Scientist: The target is a bacterial copper chaperone: MTITLTVNGMNCGHCTQTITKAIMAIDAKATVETDIPSKTVKVSTEVDREKISAAVVDAGYDVLSIV

The starting binder is this antibody Fv: VH: EVQLVQSGAEVKKPGSSVKVSCKASGGNLSGSVFSWVRQAPGQGLEWMGGIILKSGTANYAQKFQGRVTITADESTSTAYMELSSLRSEDTAVYYCARRPTPHTFLVRSWGQGTLVTVSS VL: NFMLTQPHSVSESPGKTVTISCTRSSGNIGNYAIYWYQQRPGSAPTTVIYRVNLRASGVPDRFSGSIDSSSNSASLTISGLKTEDEADYYCQSNDDSTNAAVFGGGTKLTVL

Co-folded model of the target and the binder:
């Protein structure tokens, strides 16, 4: 399934790499698509959305919403 | 887990200055932002300002602009807050707080607090 | 430049549920991070809840957070109240214009 997170503080390529690595650490099969202008992270995963959100927060970013 | 240990309580006279230290240890401290938050007796939490450990870039609440100076020493992972021209209403517990990166406003660690008493 | 408004106090009996509100005076609360901190008497604050119902390590699952866009508020809900939950609770958000943290006024929770 696909989860879309709105993330604050994701403003550079290093930020997107850090977020992507944090998500893939909890699901190595995930596909992660980041978009800095829209502040979105789209994740194709079987892992629960709360765990995906926690991984992003633990990486040091604010999660504003999950859809 | 990052631990924050602050310097001890201080008693000061009006018009003097106080400098409180906050030493961080444990965990990955790179990227840390240290904030100072005070709490007067019976009152709520009041943000004073903060500093990015690596760059030394500080920002201050407008109320304290000109009286507070926040500095950091990256080599010792220690932040400092100096408040000048002390008045009795500055009597408070002063907390340091740590955000793990500049990209979040979440405080993950709090120091134990430093009581500063201003009396004549 | 905005305020976060919390009720000054709330009380409830052990085993019941309480909700503590945090209302943002301007700007859509959905565009900002909201965090919750607990402060027991004589102690430093500790982090409790991230806005999207994430709990800090060691926080019981009876603590939860939510957002209500129509009232422009966040809520901390504590179910199954225990006497150990008696504390002050603060919400916190950011002011993008000044890059500053803003705290709510705090809510004293009494468990009777």
């Amino acid at each position: 399934m696909t989860i879309t997170l709105t993330v604050n503080g994701m403003n550079c390529g290093h930020c997107t790499q850090t977020i992507t690595k944090a998500i893939m650490a909890i699901d190595a099969k995930a596909t992660v698509e980041t978009d800095i202008p829209s502040k979105t992270v789209k994740v194709s995963t079987e892992v629960d959305r709360e765990k995906i959100s926690a991984a992003v927060v633990d990486a040091g970013y604010d999660v504003l919403s999950i859809v | 887990e990052v631990q924050l240990v602050q310097s001890g309580a201080e008693v000061k006279k009006p018009g003097s200055s106080v400098k409180v230290s906050c030493k961080a240890s444990g965990g990955n401290l790179s990227g840390s932002v240290f904030s100072w938050v005070r709490q007067a007796p019976g009152q709520g939490l009041e943000w004073m300002g903060g500093i990015i450990l690596k760059s030394g870039t500080a920002n201050y609440a407008q109320k304290f602009q000109g009286r507070v100076t926040i500095t950091a020493d990256e080599s010792t992972s220690t932040a400092y807050m100096e408040l000048s021209s002390l008045r009795s209403e500055d009597t408070a517990v002063y907390y340091c707080a740590r955000r793990p990166t500049p990209h979040t406003f979440l405080v993950r660690s709090w120091g134990q607090g430093t009581l500063v008493t201003v009396s004549s | 430049n905005f305020m976060l408004t919390q009720p000054h106090s709330v009380s409830e009996s052990p085993g019941k549920t309480v909700t503590i509100s945090c209302t943002r005076s301007s700007g859509n609360i959905g565009n900002y991070a909201i965090y919750w901190y607990q402060q027991r008497p004589g102690s430093a604050p500790t982090t409790v809840i991230y806005r999207v119902n994430l709990r800090a390590s060691g926080v019981p699952d009876r603590f939860s957070g939510s957002i209500d866009s129509s009232s422009n508020s966040a809520s901390l809900t504590i179910s199954g109240l225990k006497t150990e939950d008696e504390a002050d609770y603060y919400c916190q958000s950011n002011d993008d214009s000044t890059n500053a943290a803003v705290f709510g006024g705090g809510t004293k929770l009494t468990v009777l």

Colleague: All structures and binding changes here are computed predictions, not laboratory measurements.

Scientist: Numbering each chain sequentially, does light Tyr32Pro weaken the interaction with the target?

Colleague: Yes, it is predicted to weaken it greatly, so the starting design remains the parent, the best so far on which each mutant is built. Light Tyr32, in CDR-L1, only grazes the target's Leu64, yet with proline the binder cannot be placed reliably on the target. So small a contact hardly explains that. Proline restricts the backbone and lacks an amide hydrogen, so it may distort the loop.

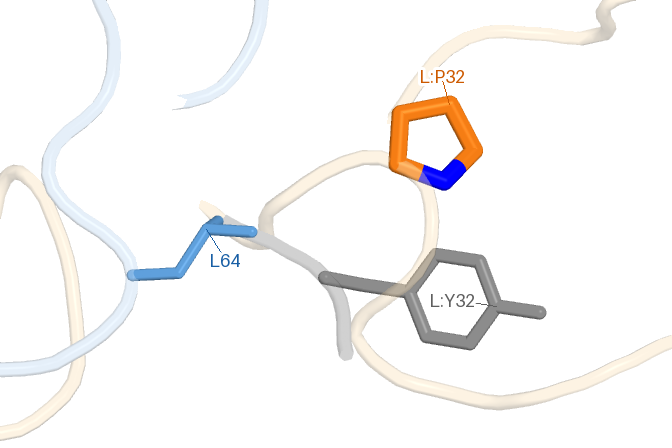
Light Tyr32Pro beside target Leu64, with the old side chain in gray, the new one in orange and the target residue in blue. Only one of the repeated predictions is pictured each time, with dashes for its possible hydrogen bonds; the description keeps to bonds found in a majority of the models.

Scientist: Would light Leu54Thr leave the antibody binding any differently from the parent?

Colleague: Yes, it is expected to bind more weakly, and the edit is dropped. Light Leu54, in CDR-L2, rests against Glu50, Ser53, Ala54 and Val57 on a target helix. The mutant has no dependable bound arrangement. Threonine is shorter and more polar, and probably covers that helical surface less well.

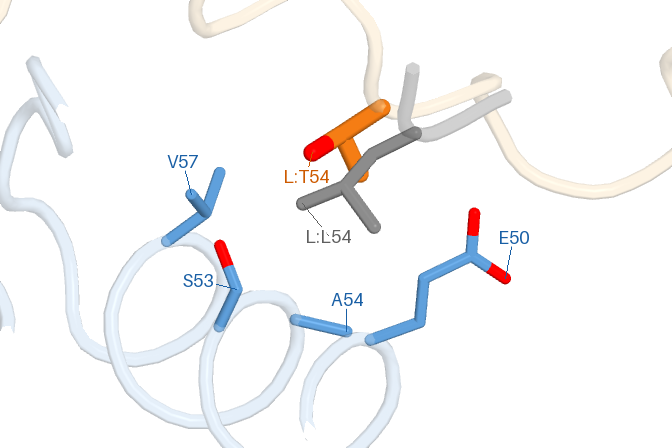
Light Leu54Thr laid onto the parent's pose, with target Glu50, Ser53, Ala54 and Val57.

Scientist: Does heavy Thr104Asn weaken or strengthen the binder's grip?

Colleague: It weakens the modelled grip sharply, so threonine stays. Heavy Thr104, in CDR-H3, lies against the target's Gly60 and Tyr61 and hydrogen-bonds to its Asp62. With asparagine, the binder's placement becomes uncertain. Asparagine can form hydrogen bonds too, but presumably cannot replace threonine's compact pairing of a hydroxyl for bonding and a methyl for packing.

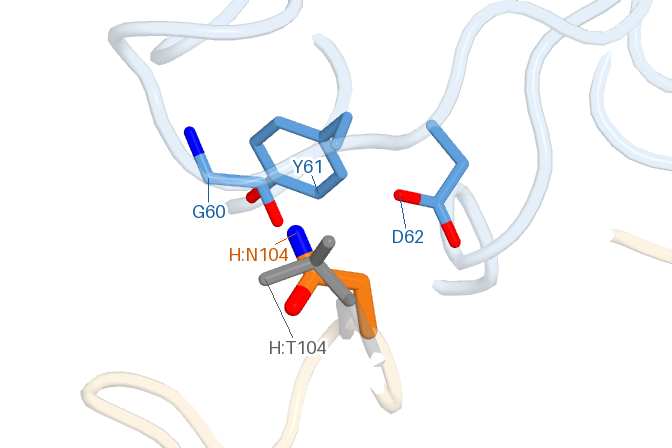
Heavy Thr104Asn with target Gly60, Tyr61 and Asp62.

Scientist: Does the light Asn53Gly mutant retain less affinity than the parent?

Colleague: No, it holds more predicted affinity and becomes the new parent. Light Asn53, in CDR-L2, only brushes the target's Glu50, and glycine makes no lasting contact, so the contacts do not explain the gain. Glycine allows a wider range of backbone angles, which might let the loop settle more comfortably.

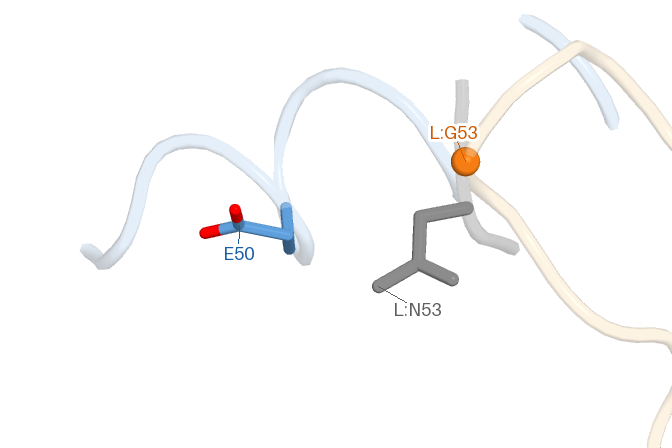
Light Asn53Gly near target Glu50.

Scientist: What is the expected binding outcome of heavy Phe105Tyr?

Colleague: Binding is predicted to improve greatly, and this edit joins light Asn53Gly in the parent. Both the old and the new CDR-H3 residue hydrogen-bond to the target's Asp62 through their own backbone, so no new bond accounts for the gain. Tyrosine keeps the aromatic ring and adds a hydroxyl, which may suit partly polar surroundings better.

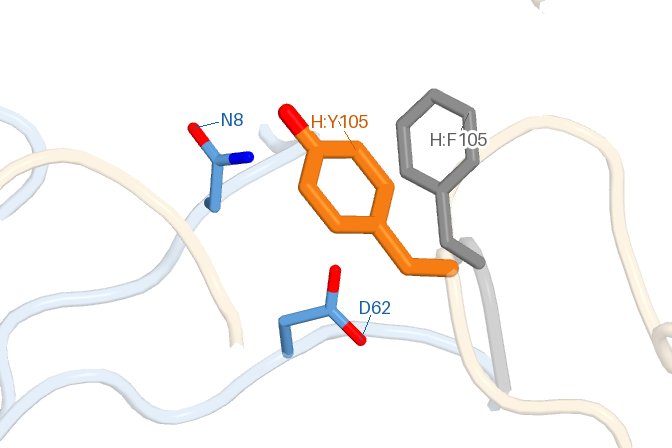
Heavy Phe105Tyr with target Asn8 and Asp62.

Scientist: Is the light Asn31Asp mutant expected to keep, gain or lose binding?

Colleague: It is expected to keep about the same binding, and the parent stays as it is. Light Asn31, in CDR-L1, makes glancing contact with the target's Asn8, Lys39 and Leu64, while aspartate skims only Leu64. A negative charge near a lysine might look useful, but no salt bridge appears, which suggests this position is too peripheral to exploit it.

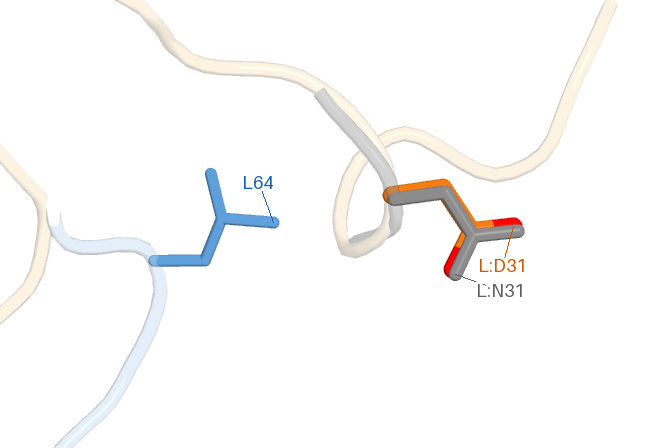
Light Asn31Asp near target Leu64.

Scientist: Does heavy Thr104Ser weaken the interaction?

Colleague: Yes, the computed interaction is far weaker, so the edit is set aside. Serine keeps the hydrogen bond to the target's Asp62 and the packing against Tyr61, but loses the contact with Gly60. Next door, heavy His103 also loses its contact with the target's Cys15. Serine is threonine without the methyl, so that group probably both fills space and steadies the loop. As with asparagine, the ability to hydrogen-bond seems insufficient here.

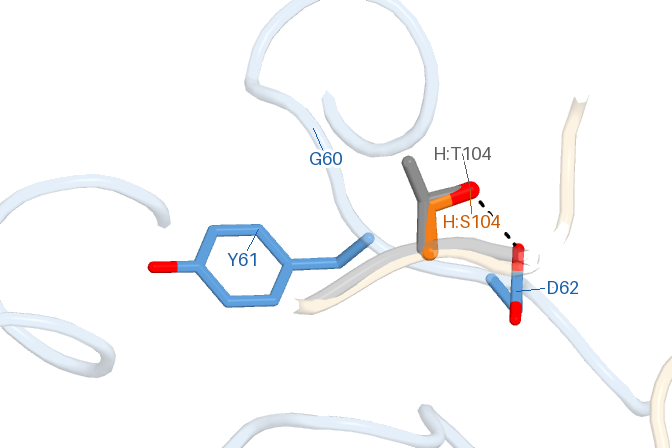
Heavy Thr104Ser with target Gly60, Tyr61 and Asp62.

Scientist: Would heavy Val107Ile make the antibody bind any differently from the parent?

Colleague: No, essentially no differently in the prediction, and valine stays. Although this position is in CDR-H3, neither residue makes sustained contact with the target. Exchanging one branched hydrophobic side chain for a slightly larger one probably leaves the binding surface much as it is.

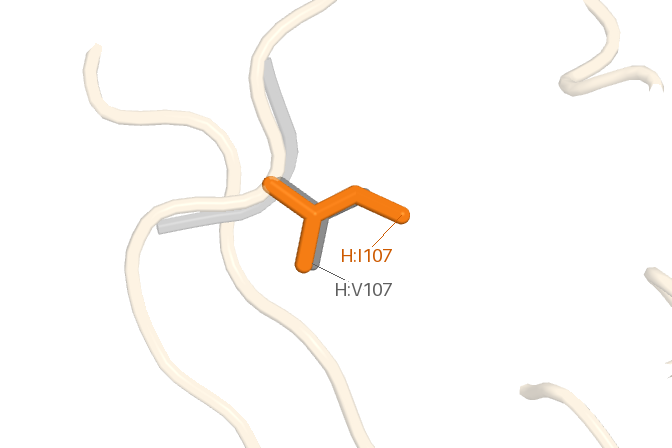
Heavy Val107Ile, with no target residue close enough to be drawn.

Scientist: Does light Leu54Phe weaken or strengthen the grip?

Colleague: Neither, the predicted grip is essentially unchanged, so leucine remains. In the current parent, light Leu54 leans only on the target's Ser53, a narrower contact than in the starting design. Phenylalanine meets Ala54 and Val57 of that helix instead. Together with the threonine mutant, made on an earlier parent, this suggests that a sizeable hydrophobic side chain matters more than its exact shape.

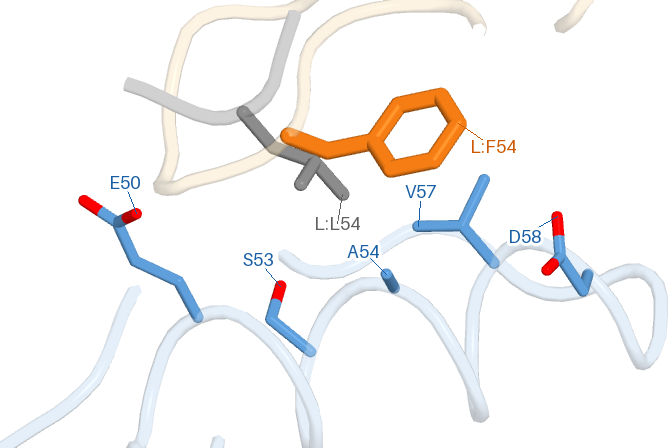
Light Leu54Phe with target Glu50, Ser53, Ala54, Val57 and Asp58.

Scientist: Does the light Tyr32Phe mutant retain less affinity than the parent?

Colleague: No, its modelled affinity is about the same, and the edit is not carried forward. Either ring makes only faint contact with the target's Leu64. The hydroxyl therefore looks dispensable, which fits the idea that proline's effect here comes from constraining the backbone or removing the ring.

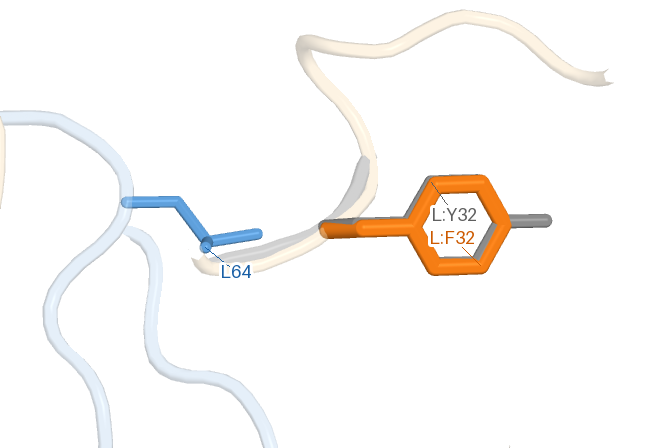
Light Tyr32Phe beside target Leu64.

Scientist: What binding outcome is expected for heavy Tyr105Arg?

Colleague: Greatly diminished binding is predicted, so the parent keeps tyrosine. The backbone hydrogen bond to the target's Asp62 survives, leaving the loss unexplained by the contacts. Arginine gains no salt bridge with that aspartate. Its long, flexible side chain may support CDR-H3 less well than an aromatic ring does.

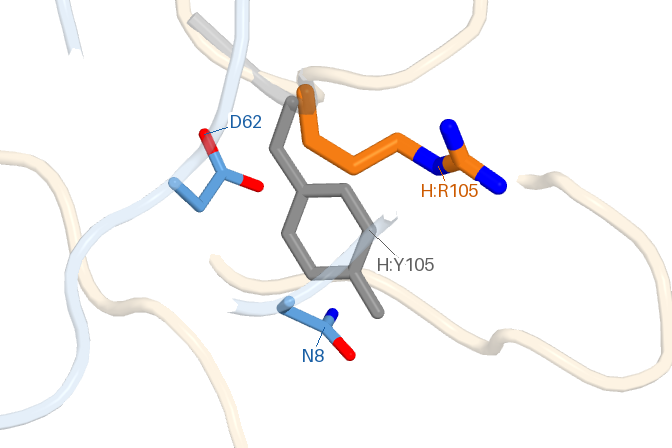
Heavy Tyr105Arg with target Asn8 and Asp62.

Scientist: Should the heavy Arg108Tyr mutant keep, gain or lose binding?

Colleague: It is expected to lose a great deal, and arginine stays. Heavy Arg108, in CDR-H3, forms a salt bridge with Asp58 on the target helix. With tyrosine, no trustworthy picture of the complex emerges. A neutral ring cannot supply that charge pairing, and its rigid bulk may also fit poorly.

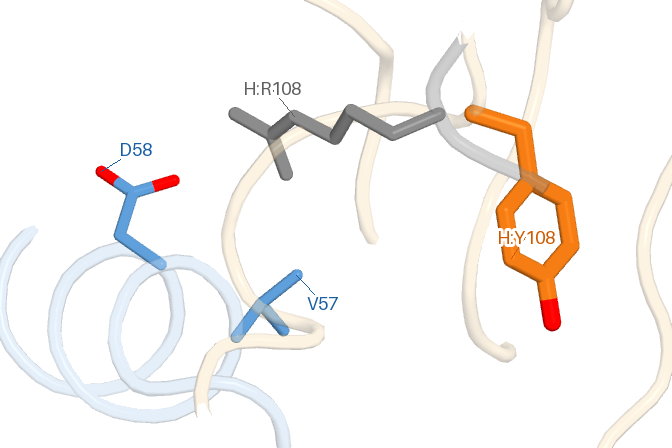
Heavy Arg108Tyr laid onto the parent's pose, with target Val57 and Asp58.

Scientist: Does heavy Tyr105Lys weaken the interaction?

Colleague: Yes, the predicted interaction weakens severely, and the parent is unchanged. Lysine also preserves the backbone hydrogen bond to the target's Asp62, so again the contacts give no explanation. Both flexible, positively charged replacements fare badly, and phenylalanine also trails tyrosine. The position seems to favor the ring and hydroxyl together.

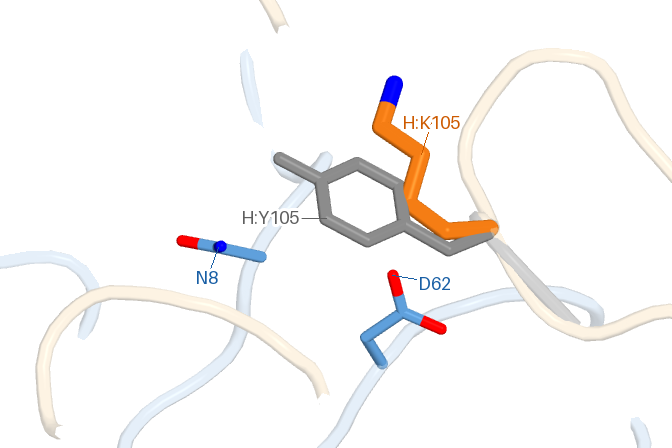
Heavy Tyr105Lys with target Asn8 and Asp62.

Scientist: Would heavy Arg108Ile leave the antibody binding any differently?

Colleague: Yes, it is computed to bind more weakly, so the edit is not kept. The salt bridge to the target's Asp58 disappears, and isoleucine finds no stable contact in its place. Both uncharged replacements fall behind arginine, which points to the charge pairing as useful. The loss is smaller than with tyrosine, perhaps because isoleucine is easier to accommodate.

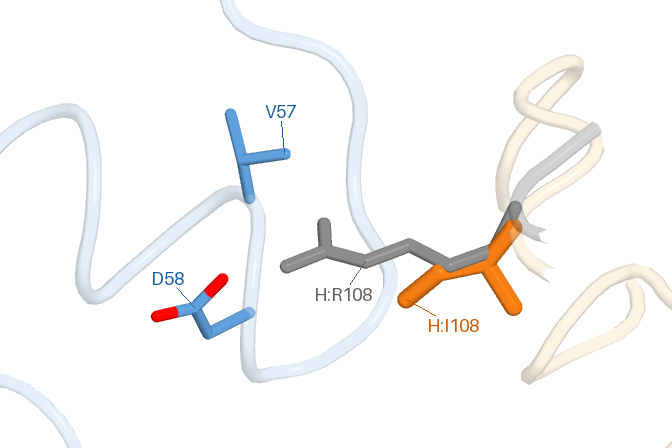
Heavy Arg108Ile with target Val57 and Asp58.

Scientist: Does light Tyr35Asn weaken or strengthen the hold on the target?

Colleague: It weakens the predicted hold greatly, and tyrosine remains. Light Tyr35, in CDR-L1, both hydrogen-bonds to the target's Asp62 and presses against it. With asparagine, the binder's position on the target is unclear. The much shorter side chain probably cannot reach the aspartate or replace the ring's packing.

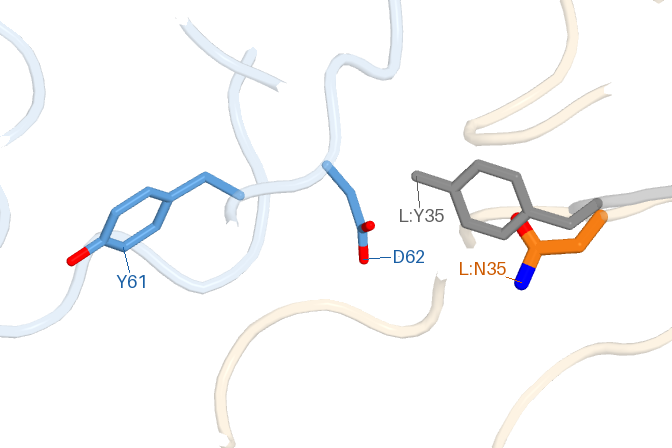
Light Tyr35Asn laid onto the parent's pose, with target Tyr61 and Asp62.

Scientist: Which design is best overall?

Colleague: The parent carrying light Asn53Gly and heavy Phe105Tyr is predicted to bind far better than the starting design, and its interface is modelled with confidence. Its sequence is: VH: EVQLVQSGAEVKKPGSSVKVSCKASGGNLSGSVFSWVRQAPGQGLEWMGGIILKSGTANYAQKFQGRVTITADESTSTAYMELSSLRSEDTAVYYCARRPTPHTYLVRSWGQGTLVTVSS VL: NFMLTQPHSVSESPGKTVTISCTRSSGNIGNYAIYWYQQRPGSAPTTVIYRVGLRASGVPDRFSGSIDSSSNSASLTISGLKTEDEADYYCQSNDDSTNAAVFGGGTKLTVL

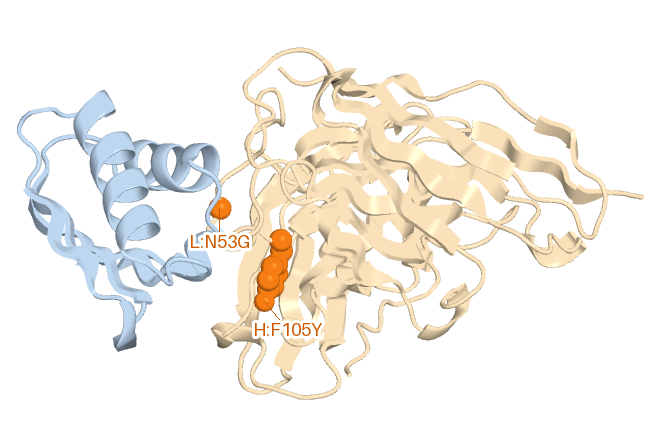
The whole final complex, with the target in pale blue, the binder in pale orange, and light Asn53Gly and heavy Phe105Tyr as orange spheres.

Scientist: What does this target want from a binder?

Colleague: The predictions favor a binder that surrounds the target's Asp62 with hydrogen bonds, here from heavy Thr104, light Tyr35 and the backbone of heavy Tyr105, and pairs its Asp58 with a positive charge, here heavy Arg108. Heavy Thr101, heavy His103 and light Arg51 add hydrogen bonds to the target backbone at Gly60, Gly9 and Leu64 respectively, though no mutant tests those positions.

The favored side chains are threonine at heavy 104, with both its methyl and hydroxyl, tyrosine at heavy 105 and light 35, glycine at light 53, and a large hydrophobic residue such as leucine or phenylalanine at light 54. Conservative edits at light 31, light 32 and heavy 107 make little predicted difference. The predictions argue against proline at light 32, asparagine at light 35, threonine at light 54, serine or asparagine at heavy 104, a positive charge at heavy 105, and losing the positive charge at heavy 108.